User: A phenylalanine, set beside a glutamate in a loop, marks this site on pyrimidine/purine nucleoside phosphorylase from Aliivibrio fischeri.

The target sequence is: MLTVNSYFEDKVKSIGFEQNSNAISVGVMLPGNYTFGTAAAEKMSVITGALTIKRSTDADWVTFSSGEDFSVEGNSSFEVKVEIETAYLCEYL

The starting minibinder, 91 residues long, is: GYKEEIIRVLKKRIDRMDPRTRKNAEELIKELESSYKYEIELERDEKIQKVFKIFVAGKEFLVFINYPEDGEEGEVESVEVVNFNAGDQSP

How do the two meet?

Reply: Every structure and effect described here is a prediction, and none rests on a binding measurement. The binder's fourth strand runs along the target loop carrying that pair, F8 and E9, while its first helix also reaches E9. The binder's tail ends in P91, which nestles among target M29, F36, M44, F78 and Y88.

User: What does M17F do, in the loop after the binder's first helix?

Reply: M17F is expected to be a stronger binder. The methionine has no lasting contact with the target, whereas the phenylalanine rests against target E9, and binder R16 now touches E9 too. The rigid ring may help organize this edge of the interface. This mutant becomes the parent sequence.

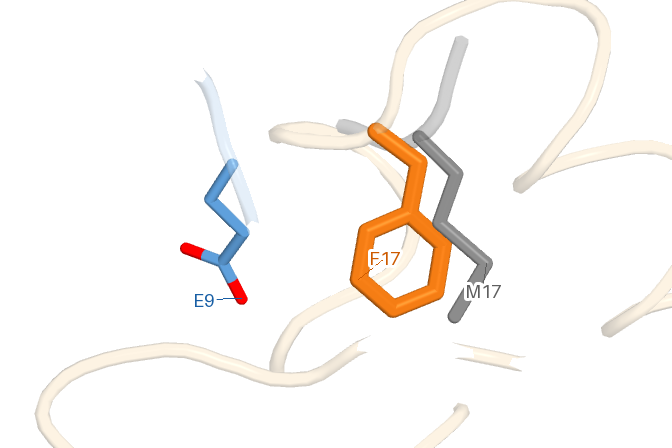
M17F beside target E9, with the old side chain in gray, the new one in orange and target residues in blue. In every panel, a dashed line is a polar contact in that particular model; the text counts only contacts that most of the models share.

User: And S78R, on the binder's fourth strand?

Reply: Predicted binding is far weaker with S78R. The serine lies against target E9, but with arginine the binder has no reliable placement. Although a positive charge near a glutamate looks attractive, there is probably too little room for so long a side chain. Serine stays.

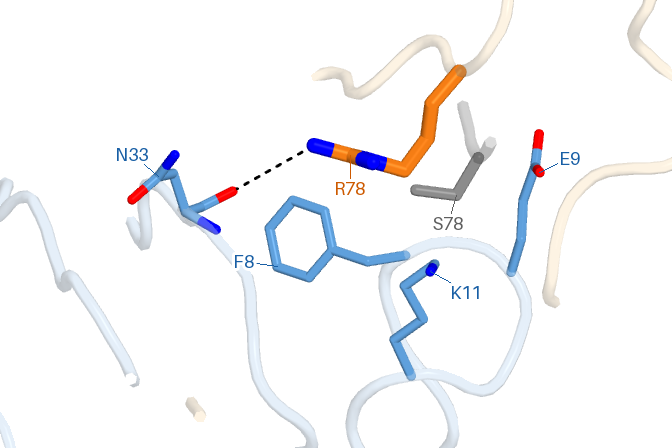
S78R with target F8, E9, K11 and N33.

User: What about E80Q, further along that strand?

Reply: E80Q leaves predicted binding about the same. Glutamine still leans on target F8 but drops the glutamate's hydrogen bond to its backbone. Elsewhere, binder N66 gains contact with F8, and binder R20 loses its hydrogen bond to the backbone of target S6. The charge seems dispensable, and the parent sequence is unchanged.

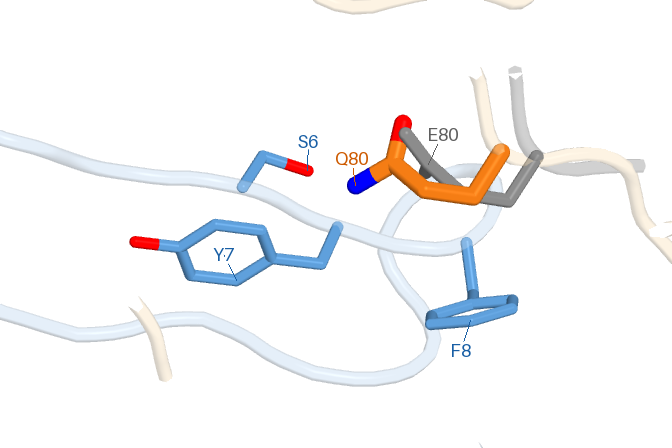
E80Q with target S6, Y7 and F8.

User: How does D18E fare, in the loop between the binder's helices?

Reply: The D18E mutant is expected to be a weaker binder and is set aside. Either acid touches target S6. Binder L62 and F84 pick up contacts with target T35 and S77 respectively, while binder R16 comes away from target E9. The charge is the same, so the extra length may be what sits badly in this loop.

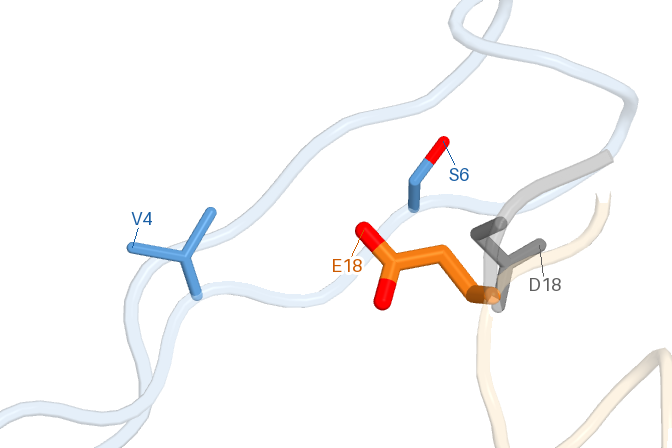
D18E near target V4 and S6.

User: What happens with E80D in the binder?

Reply: With E80D, predicted binding hardly moves. The shorter acid lies against target Y7 and F8, without the hydrogen bond to the F8 backbone. As with glutamine, this suggests that the bond contributes little. The parent sequence keeps E80.

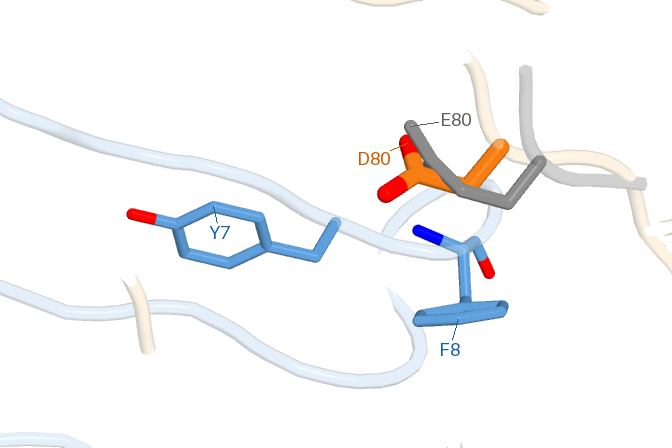
E80D beside target Y7 and F8.

User: And E80L at the same position?

Reply: E80L is expected to be a much weaker binder, so it is not kept. Glutamate touches target F8 and bonds to its backbone, whereas the leucine mutant settles into no dependable arrangement. Leucine might seem a natural partner for an aromatic ring, but this position appears to need a polar end.

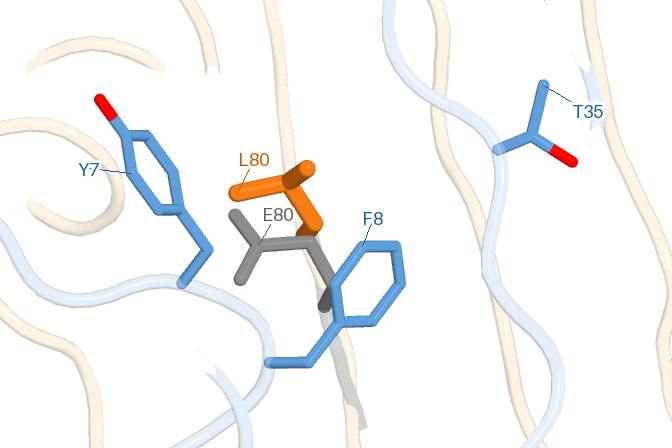
E80L with target Y7, F8 and T35.

User: What does R13N do in the binder's first helix?

Reply: R13N makes predicted binding far weaker. Arginine forms a salt bridge with target E9, and with asparagine the complex cannot be modelled with confidence. Asparagine is neutral and much shorter, so it presumably supplies neither the charge nor the reach. Arginine remains.

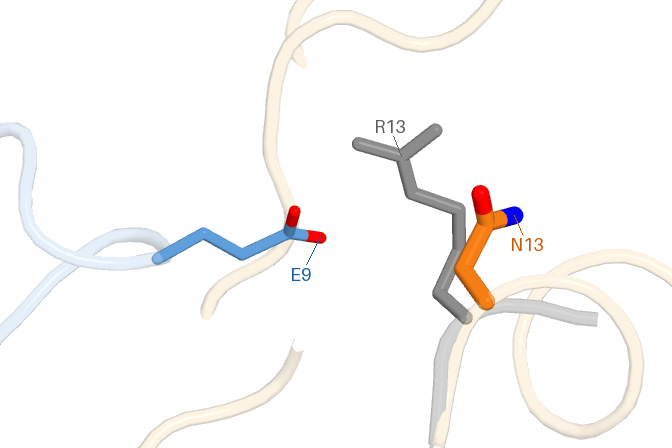
R13N laid onto the parent sequence's pose, with target E9.

User: How about E80I on the binder's fourth strand?

Reply: Predicted binding is much weaker for E80I, and the mutation is dropped. The glutamate's contacts with target F8 give way to an uncertain binding mode. Isoleucine generally suits strands, so the likelier problem is the one it shares with leucine, a wholly nonpolar side chain.

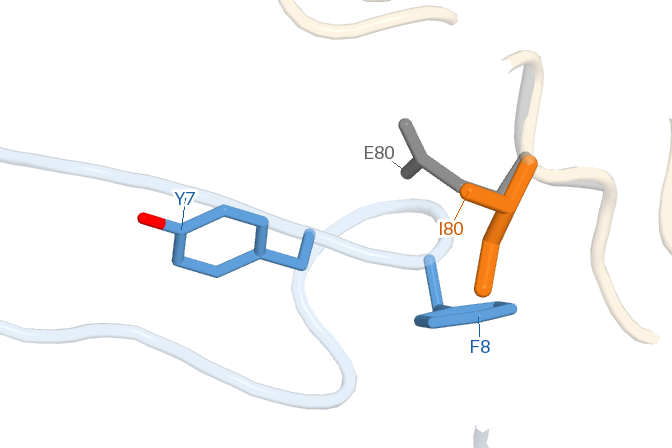
E80I superimposed on the parent sequence's pose, with target Y7 and F8.

User: What about E77D, on that same strand?

Reply: E77D is expected to be a stronger binder. In the parent sequence the glutamate merely touches target K11, while aspartate forms a salt bridge with it. The shorter side chain may hold its carboxylate in a better position for the lysine. E77D joins M17F in the parent sequence.

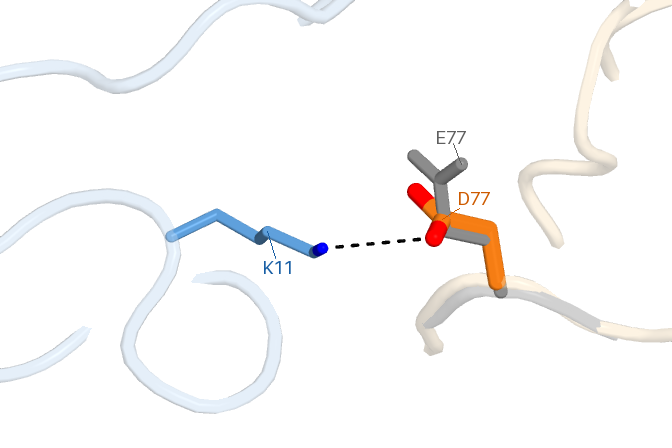
E77D next to target K11.

User: And the binder mutation V79E?

Reply: Predicted binding becomes far weaker with V79E. Valine makes a backbone hydrogen bond to target E9, and the mutant has no trustworthy docked position. Glutamate could in principle make the same backbone bond, so its side chain probably unsettles the strand or repels E9. Valine is retained.

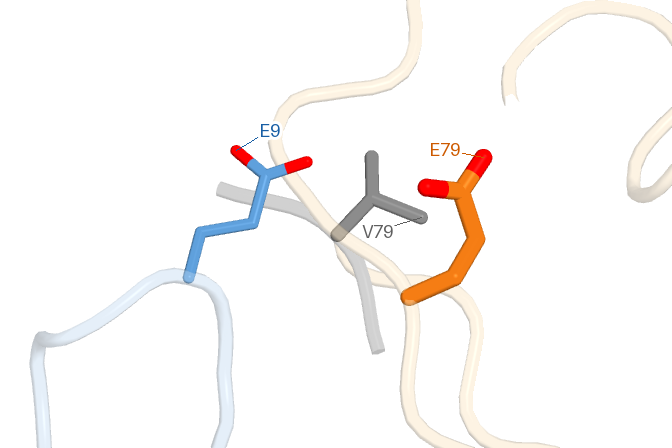
V79E beside target E9.

User: What follows from R13E in the binder's first helix?

Reply: R13E is expected to be a far weaker binder and is discarded. The arginine's salt bridge to target E9 is no longer possible, and no convincing complex emerges. Two acids may repel each other here, although the asparagine result suggests that losing the arginine is damaging enough.

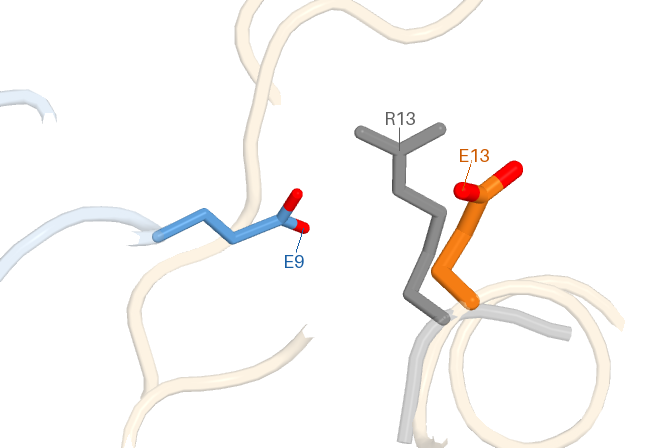
R13E laid onto the parent sequence's pose, with target E9.

User: What does E80I do now that the binder carries D77?

Reply: E80I again gives much weaker predicted binding. Where glutamate rests on target F8 and bonds to its backbone, isoleucine leaves the binder's placement unresolved. The salt bridge nearby apparently cannot compensate, and E80 stays.

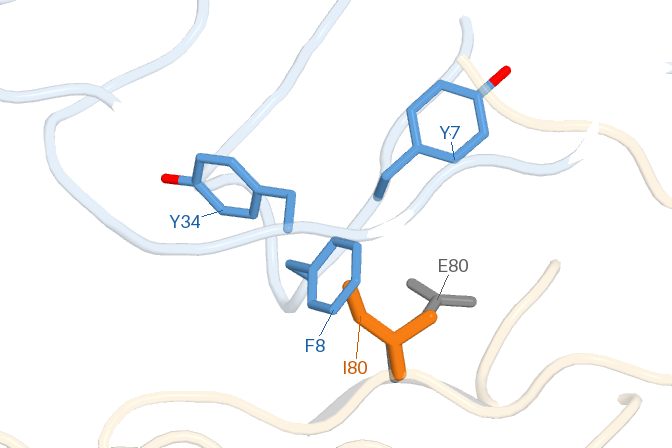
E80I overlaid on the parent sequence's pose, with target Y7, F8 and Y34.

User: How does F64I fare, on the binder's third strand?

Reply: Predicted binding is stronger with F64I. Both side chains sit against target F8 and T35. Elsewhere, binder F84 gains contact with target G37, and binder S90 loses contact with target F36. These contacts do not clearly explain the gain, though a compact, branched residue may fit the strand and its neighbors better. The mutation enters the parent sequence.

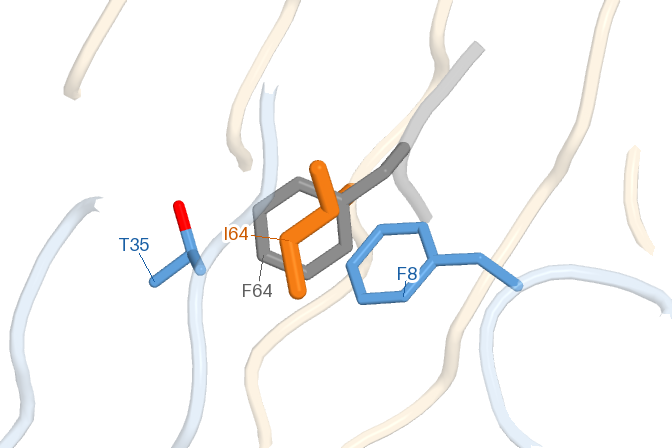
F64I with target F8 and T35.

User: What about D18G, back between the binder's helices?

Reply: D18G is expected to be a stronger binder, and it is carried forward. Aspartate presses on target S6, which glycine only grazes. Binder R20 trades its hydrogen bond to the S6 backbone for one to target Y7, and binder F84 shifts from target G37 to S77. Taken with D18E, this suggests that the loop benefits from less bulk, the loss of the charge or glycine's backbone freedom.

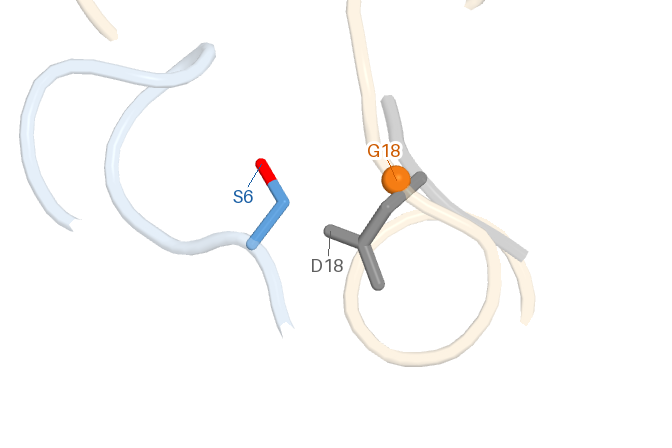
D18G near target S6.

User: And S90L, in the binder's tail?

Reply: With S90L, predicted binding is weaker. Serine touches target Y7 and hydrogen bonds to the backbone of target G37. Leucine keeps the Y7 contact and reaches target F36, but the hydrogen bond goes, and binder P91 loses contact with target F78. The added bulk may nudge the proline out of place, and the parent sequence keeps serine.

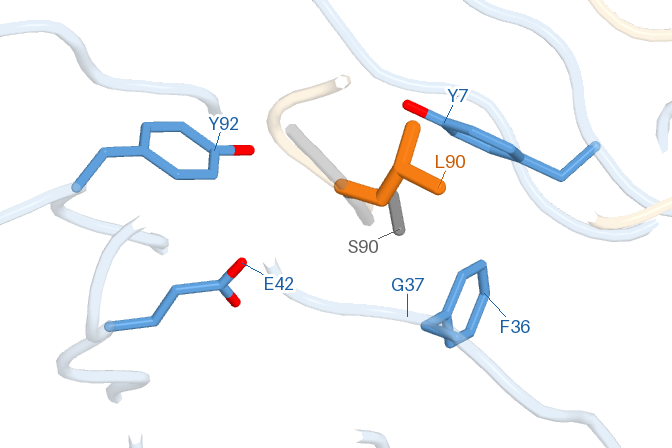
S90L among target Y7, F36, G37, E42 and Y92.

User: What does Q89F do, one binder residue earlier?

Reply: Q89F leaves predicted binding essentially level. Glutamine makes a backbone hydrogen bond to target Y7 and lies against target Y92. Phenylalanine lacks that bond but touches target A23 and A40 as well as Y92, while binder Q49 loses its hydrogen bond to the backbone of target N33. Gains and losses may cancel, and the mutation is not adopted.

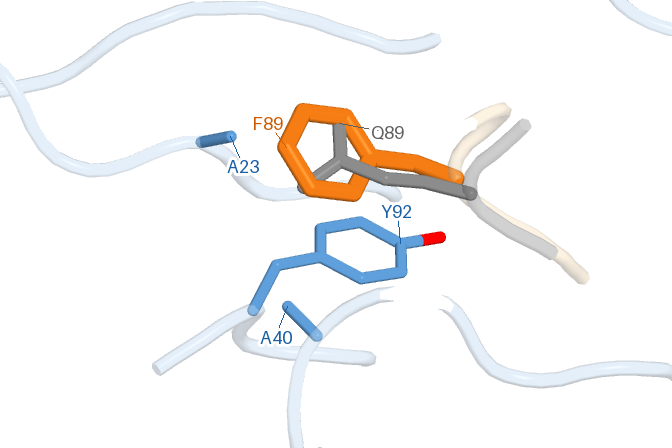
Q89F with target A23, A40 and Y92.

User: How about Q49M, on the binder's second strand?

Reply: Q49M is expected to be a much weaker binder, so glutamine stays. Its hydrogen bond to the backbone of target N33 is replaced by simple contact between methionine and N33. Losing the polar amide plausibly matters, but that bond also disappears in Q89F at no net cost, so it may not explain the whole drop.

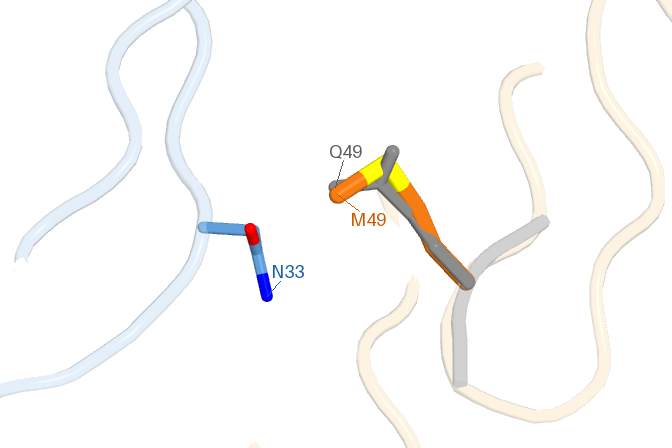
Q49M beside target N33.

User: Which sequence ranks highest overall?

Reply: The one carrying M17F, D18G, F64I and E77D, whose predicted binding is far stronger than that of the starting design. Its interface is modelled with confidence.

Its sequence is: GYKEEIIRVLKKRIDRFGPRTRKNAEELIKELESSYKYEIELERDEKIQKVFKIFVAGKEFLVIINYPEDGEEGEVDSVEVVNFNAGDQSP

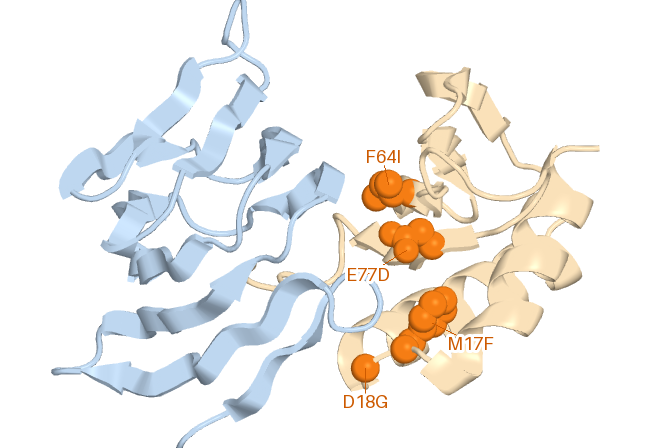
The whole final complex, with the target in pale blue, the binder in pale orange and the side chains that differ from the start as orange spheres.

User: So what does this target want from a binder?

Reply: The predictions favor a binder that surrounds target E9, with arginine at binder position 13 for the salt bridge, phenylalanine at 17 alongside it and glycine at 18 in the adjoining loop. On the binder's fourth strand they favor aspartate at 77 to pair with target K11, a small serine at 78, valine at 79 and a polar residue at 80, where glutamate, glutamine and aspartate perform alike. Against target F8 and T35, isoleucine at binder position 64 is preferred to phenylalanine.

They also favor keeping binder Q49 and S90, polar residues that bond to the target's backbone. Binder position 89 accepts glutamine or phenylalanine, and P91 occupies a hydrophobic pocket in the models, though no mutant tests it.

The binder changes they argue against are asparagine or glutamate at 13, a longer acid at 18, arginine at 78, glutamate at 79, and nonpolar replacements at 49, 80 or 90.